# Substitutions in a minibinder against an Alteromonadaceae lipoprotein

The target was an ABC-type transport auxiliary lipoprotein component domain-containing protein from Alteromonadaceae.

Target sequence: MRNWLLVLLLGALSACSSKPISLNYYLLHDPGQSLSQPSRDISAQPTVFLRTLTVPTYLKQRNLSLQLSASQLHFAPDHLWAEPFDNDLTMAFGEALSLQHSVRLRAQSQWTNPAQTEYILDIQIDDFITTYLGDLVLKGTFRLQAPDSQAPQLIQFNYQLPLESDGFAQAVAQMRILVNQLAKDVVAKLEANSESTQPD

Starting binder sequence: GGLIIFESDDPYHVRVLIVDPDPEANFRAFLVFLMKHGILLSSKRIKRLRKLFKTLKAGKTYVVYFDEEKGRYEAREVD

Structure prediction before any mutation:
């Protein structure tokens, strides 16, 4: 009788064994990105002032989100954003502008205001997620106000890429590709506005 | 709905009972199971998995396993 109790206790200990949880942390911006020069003067670069950037509430979760169906999300318990996503997205977008287009992003804070000569940018992210169809999507709208323009431009964007290989690290790398596409499209509008406003 | 998973410790070798007559329901349930186990499949592998589930018959039990040589999930009927 005492021996079968020990067997039950040993069995209970085995049944209660848990796998160690390995947490994986992700950044959307890339701190490993090398500059061609160790330091550089960027004071002459054109600037754009980011006034607002909004993300949907599911991107304010620490856990990476996946769309399971048209109506359902999953927050992956072992895969986490290392930074608040809106901050990380701002940094990744600023990196894309600076490194690929030589445009400096100035972000709104309680101590910063746009200069009279700056373009004002607002970005609304509607979705940024791996869908249940196996595509990564980035959807939203950006609003671009030229310093001398009466009317802002309102540009809707809807980018998608199939997930090329398995895993969350791959998904985050492809999210960065979509941020690069957004930066490219914003710059294209900045360049178009500069050309149309030049008198000759 | 969709399927009943008998052994869930290894998402690369899974014994399942196919319950729904609609292959899409079974496929979706298995895909959700993989996602909850931290497996995020590429677009190509999702398409292959969907095709695989179209071949499975309701009321039958299968082992659905990842074939390393083929780089995709396969299924083998069992009792």

All structures and binding effects described here were computed, and none was measured.

## K36→N, L40→Y, L41→S

Combining K36→N in helix 1 with L40→Y and L41→S in the following loop was predicted to destabilize the complex greatly. Binder K36 had rested against target H74. Binder L40 had nestled among target L66, L163, G167 and F168, with a main-chain hydrogen bond to G167, whereas L41 had only grazed the target. The mutant could not be placed reliably, so its contacts offered no explanation. The starting binder remained the working design.

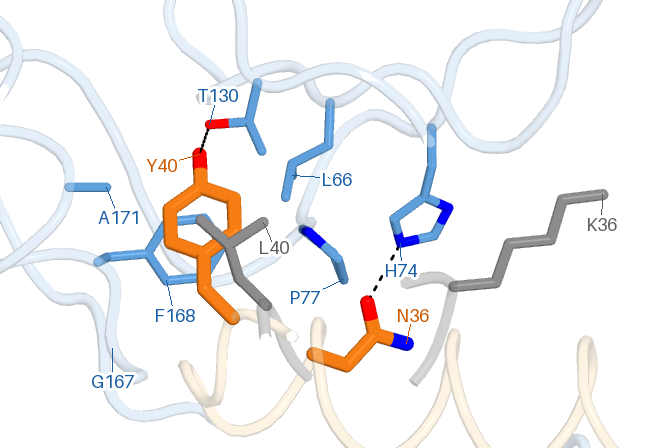
L40→Y and K36→N with target L66, H74, G167 and F168, showing old side chains in gray, new ones in orange and target residues in blue. In every panel, a dashed line is a polar contact in that particular model; the text counts only contacts that most of the models share.

## Y12→R, V32→A, K36→I

With Y12→R in a loop and V32→A and K36→I in helix 1, predicted affinity rose. Binder I36 kept the contact with target H74 and also reached target L68, which the shorter A32 now only brushed. Position 12 made no lasting contact either way. A branched hydrocarbon plausibly suited this surface better than lysine, although no substitution was tested alone. All three entered the working design.

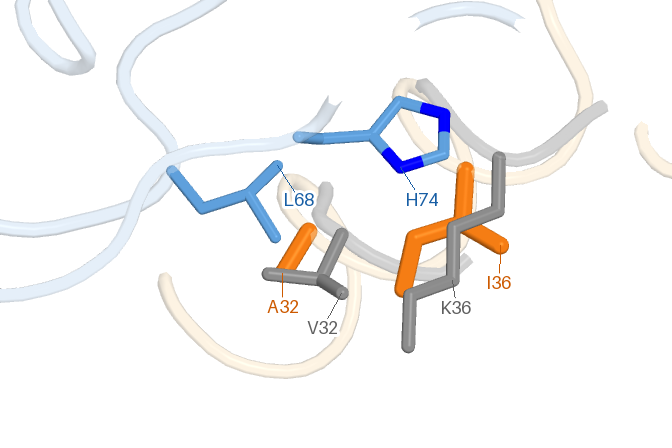
K36→I and V32→A with target L68 and H74.

## S42→A

The loop substitution S42→A left the ranking essentially unchanged. Like serine, alanine lay against target S165 and formed a backbone hydrogen bond with target D166, suggesting that the hydroxyl was dispensable. The working design kept serine.

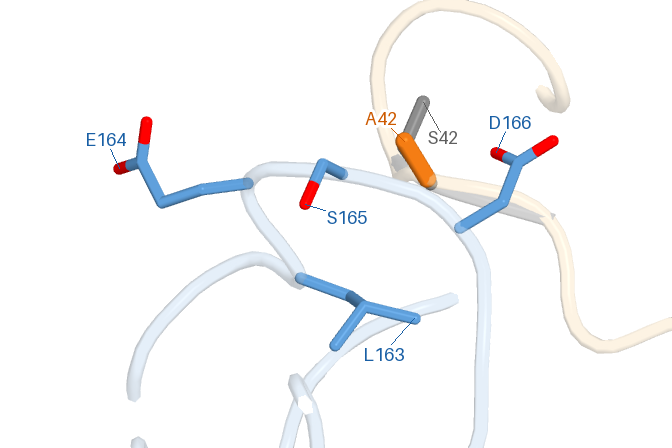
S42→A with target L163, E164, S165 and D166.

## S43→K

S43→K, in helix 2, was predicted to strengthen binding. Lysine preserved serine's contact with target P162 and its main-chain hydrogen bond with target L163. It also extended along target G134 and D135, forming a salt bridge with D135 and a hydrogen bond to the backbone of target L133. Its length and positive charge probably accounted for the gain, and it was carried forward.

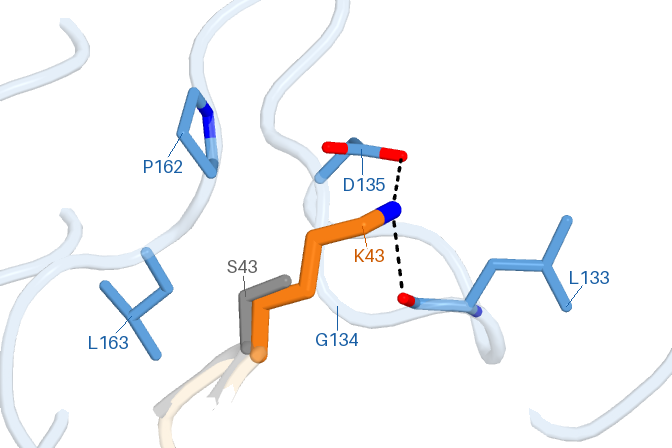
S43→K with target L133, G134, D135, P162 and L163.

## A32→V, I36→L, L41→N

The mutant with A32→V and I36→L in helix 1 and L41→N in the loop ranked far lower. The binder adopted a different pose, in which V32 skimmed target residues including Q67, Y132 and L163. Binder L36 still met target L68 and H74, and N41 hydrogen-bonded to target D166. These contacts did not explain the loss, and the mutant was discarded.

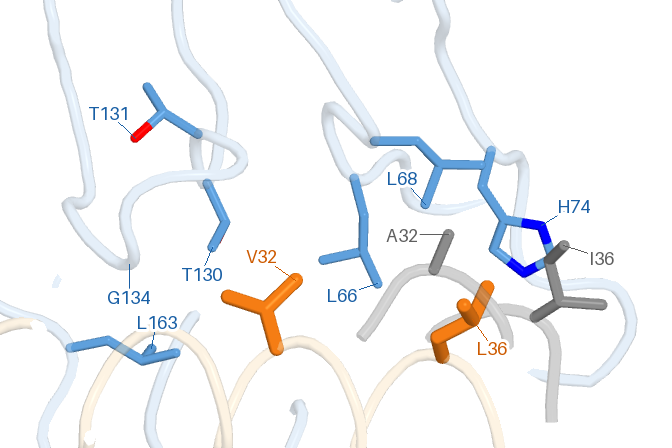
I36→L and A32→V with target residues including L66, L68, H74 and L163.

## L40→W, L41→V, I46→M

Predicted affinity fell with L40→W and L41→V in the loop and I46→M in helix 2. The pose shifted, with W40 reaching target A171, M46 meeting target L133 and V41 remaining marginal. Binder R12 gained a salt bridge with target D166, but S42 lost its hold on target S165 and D166, and K43 lost its bond to target L133. The bulky indole may have displaced the loop, though its effect was not isolated. The working design was retained.

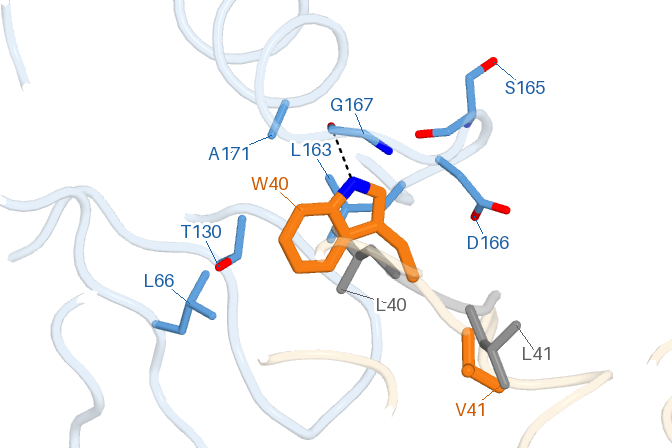
L40→W and L41→V, with the old binder laid onto the new pose, beside target residues including L66, L163, G167 and A171.

## K47→E

K47→E, in helix 2, had little effect on predicted affinity. Neither residue engaged the target consistently, which probably explained why reversing the charge was tolerated. Lysine was kept.

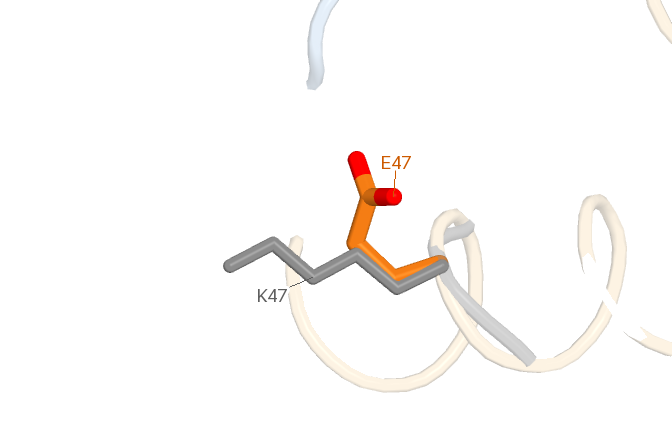
K47→E, with no target residue close enough to be drawn.

## L40→G, K43→R, R45→V

L40→G in the loop, together with K43→R and R45→V in helix 2, was predicted to weaken binding severely. In a different pose, G40 made only a backbone hydrogen bond with target D166, and leucine's hydrophobic packing was gone. Binder R43 and V45 had no persistent partners, so the salt bridges from K43 to target D135 and from R45 to target D166 also vanished. Any of these losses could have contributed, and the substitutions were dropped.

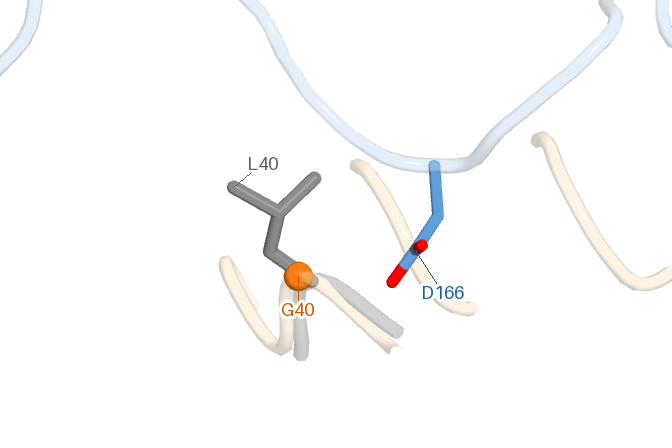
L40→G near target D166, with the old binder laid onto the new pose.

## K57→E

The loop mutant K57→E ranked about level with the working design. Position 57 stayed out of the interface with either charge, and the substitution was not adopted.

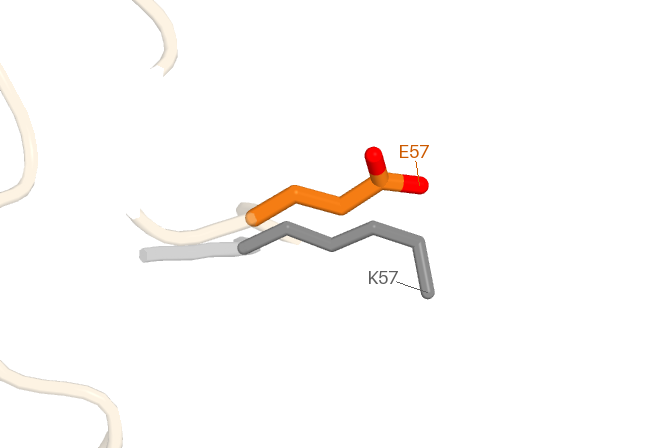
K57→E, with no target residue near enough to show.

## Y73→W

Y73→W, in strand 4, left predicted affinity much as it was. Neither aromatic ring had a regular partner on the target, so tryptophan presumably added no binding surface. Tyrosine stayed.

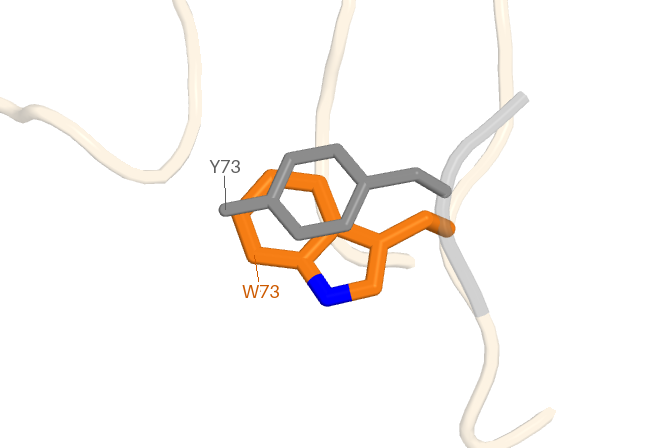
Y73→W, with no target residue within drawing range.

## M35→D, L41→E, R45→N

M35→D in helix 1, L41→E in the loop and R45→N in helix 2 were together predicted to destabilize the complex strongly. No dependable pose emerged. Binder M35 had covered target L66 and L68, a poor setting for a carboxylate. Removing the positive charge of R45 while adding E41 near target D166 may also have been unfavorable. The working design stood.

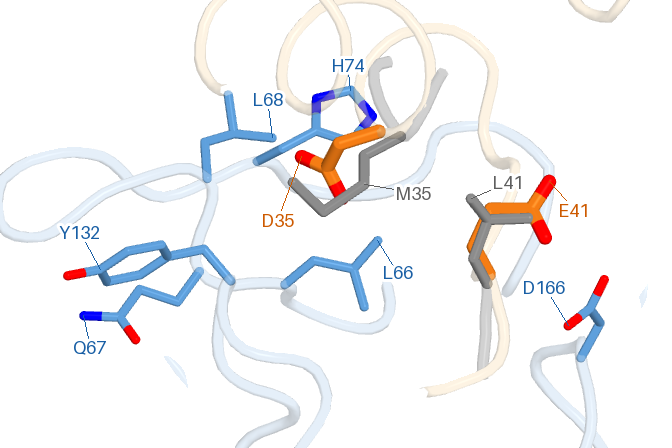
M35→D and L41→E, laid onto the earlier design's pose, with target residues including L66, L68 and D166.

## M35→D, S42→H, R45→K

With M35→D in helix 1, S42→H in the loop and R45→K in helix 2, predicted affinity fell sharply. Binder D35 left target L68 and hydrogen-bonded to target H74 and the A76 backbone. Binder H42 spread across target L163 to D166, while K45 preserved the salt bridge with D166. Although binder R28 and L31 picked up target L68, I36 lost it, and L40 lost target L66. Disturbed hydrophobic packing or crowding at position 42 could have been responsible. None was kept.

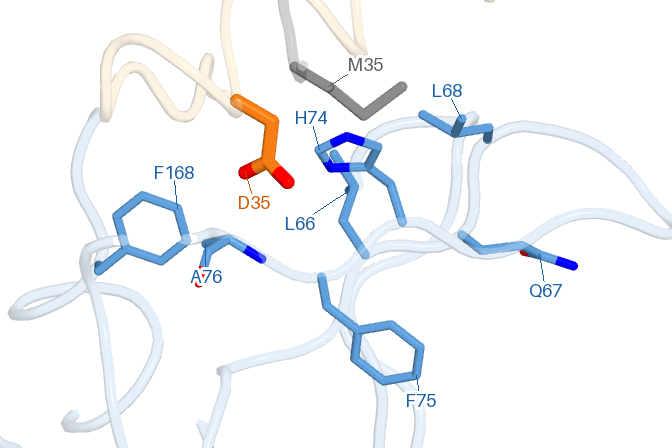
M35→D with target residues including L66, L68, H74 and A76.

## L3→N, L31→H, R48→Q

The combination of L3→N in a loop, L31→H in helix 1 and R48→Q in helix 2 was predicted to stabilize the complex. Binder H31 settled against target Y132, which leucine had only grazed, while positions 3 and 48 remained outside the interface. Contact between the two rings was a plausible source of the gain, but was not tested separately. This mutant became the working design.

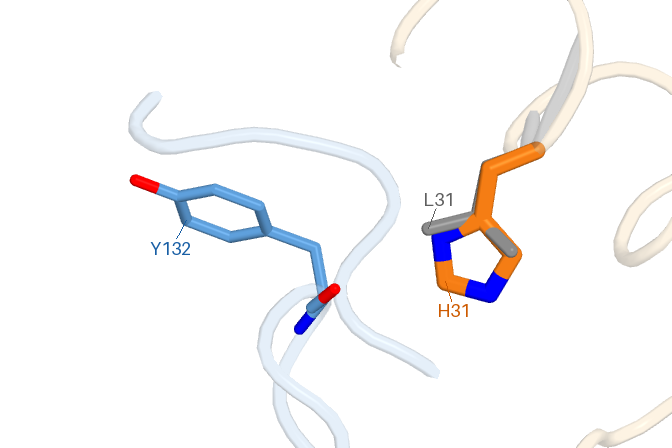
L31→H with target Y132.

## S42→V

On its own, the loop substitution S42→V was predicted to weaken binding substantially. Valine kept the backbone hydrogen bond with target D166 and touched more of the target's L163–D166 stretch. However, binder M35 exchanged target L66 for Y132, L40 lost target L163, and K43 no longer lay closely against target D135. Since alanine had been tolerated, the larger, branched side chain probably pushed neighboring contacts out of place. Serine was retained.

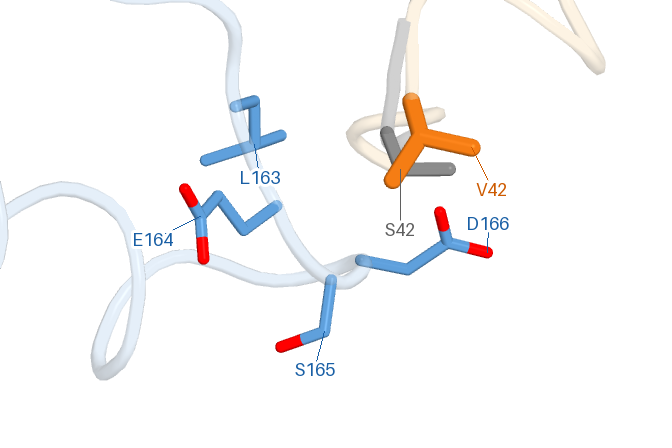
S42→V with target L163, E164, S165 and D166.

## H31→I, I36→E, K43→N

The mutant carrying H31→I and I36→E in helix 1 and K43→N in helix 2 ranked much lower. Binder I31 contacted target L68 in place of Y132, while E36 and M35 both lost L68. Binder N43 hydrogen-bonded to target L133, G134 and D135 but, being neutral, could not form the salt bridge. Altered helix packing and the missing charge pair may both have mattered. The working design was unchanged.

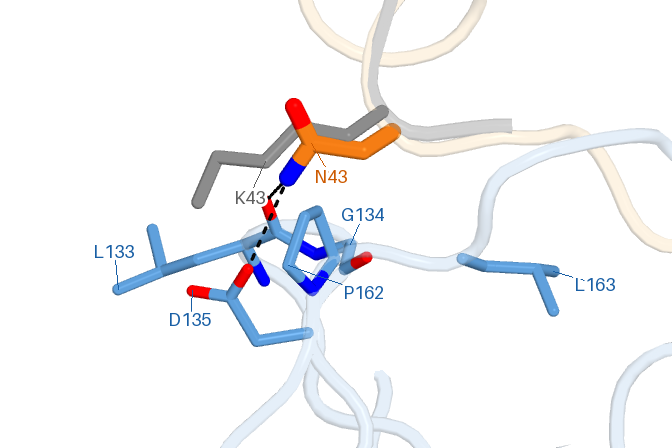
K43→N with target L133, G134, D135, P162 and L163.

## M35→G, K43→R, R45→T

Predicted affinity fell steeply with M35→G in helix 1 and K43→R and R45→T in helix 2. Binder G35 made only glancing contact with target L66, L68 and H74, and I36 lost its packing against L68 and H74. Binder R43 maintained the salt bridge with target D135, whereas T45 offered target D166 a hydrogen bond without a complementary charge. Glycine, which lacks a side chain and tends to loosen helices, was a likely but unproven contributor. The mutant was set aside.

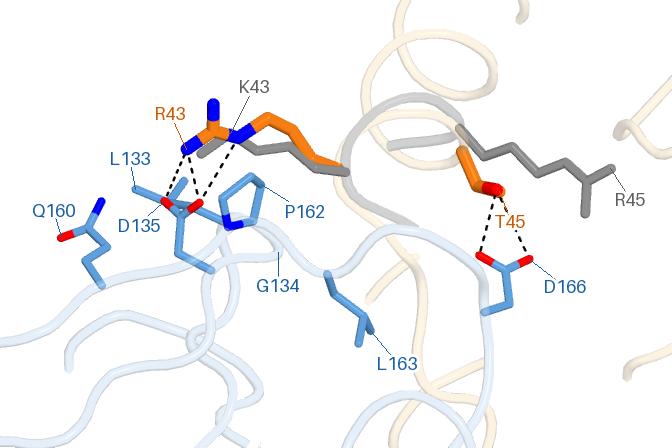
K43→R and R45→T with target residues including D135, P162, L163 and D166.

## Final design

The best design carried L3→N, Y12→R, L31→H, V32→A, K36→I, S43→K and R48→Q. It ranked far higher than the starting binder, and its interface was predicted with confidence.

Final binder sequence: GGNIIFESDDPRHVRVLIVDPDPEANFRAFHAFLMIHGILLSKKRIKQLRKLFKTLKAGKTYVVYFDEEKGRYEAREVD

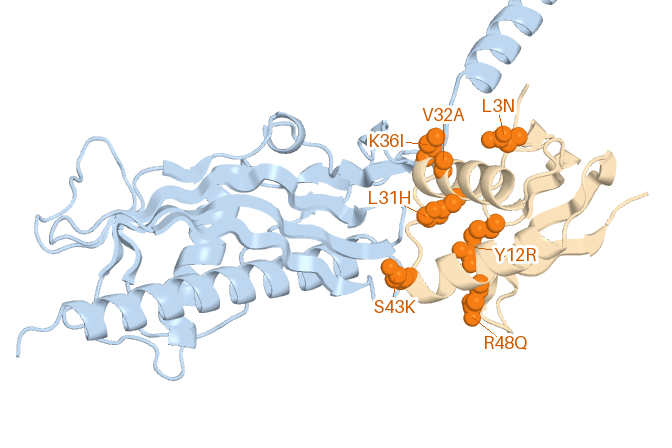
The whole final complex, with the target in pale blue, the binder in pale orange and side chains that differ from the start as orange spheres.

## What the predictions favored

The predictions favored hydrophobic side chains on binder helix 1, with M35 against target L66 and L68 and I36 against target L68 and H74, accompanied by H31 against target Y132. In the following loop, they favored leucine at position 40, among target L66, L163, G167 and F168, and a small residue, serine or alanine, at position 42. On helix 2, they favored positive charges, pairing K43 with target D135 and R45 with target D166. Backbone hydrogen bonds from binder positions 40, 42 and 43 to target G167, D166 and L163, respectively, completed the interface. The substitutions at positions 47, 57 and 73 made little difference.

The clearest choice to avoid was valine at position 42, which lowered predicted affinity by itself. Aspartate or glycine at 35, asparagine or glutamate at 36, aromatic residues or glycine at 40, histidine at 42, and loss of the positive charge at 43 or 45 also appeared in lower-ranking mutants, but only alongside other substitutions, so their individual costs remained uncertain.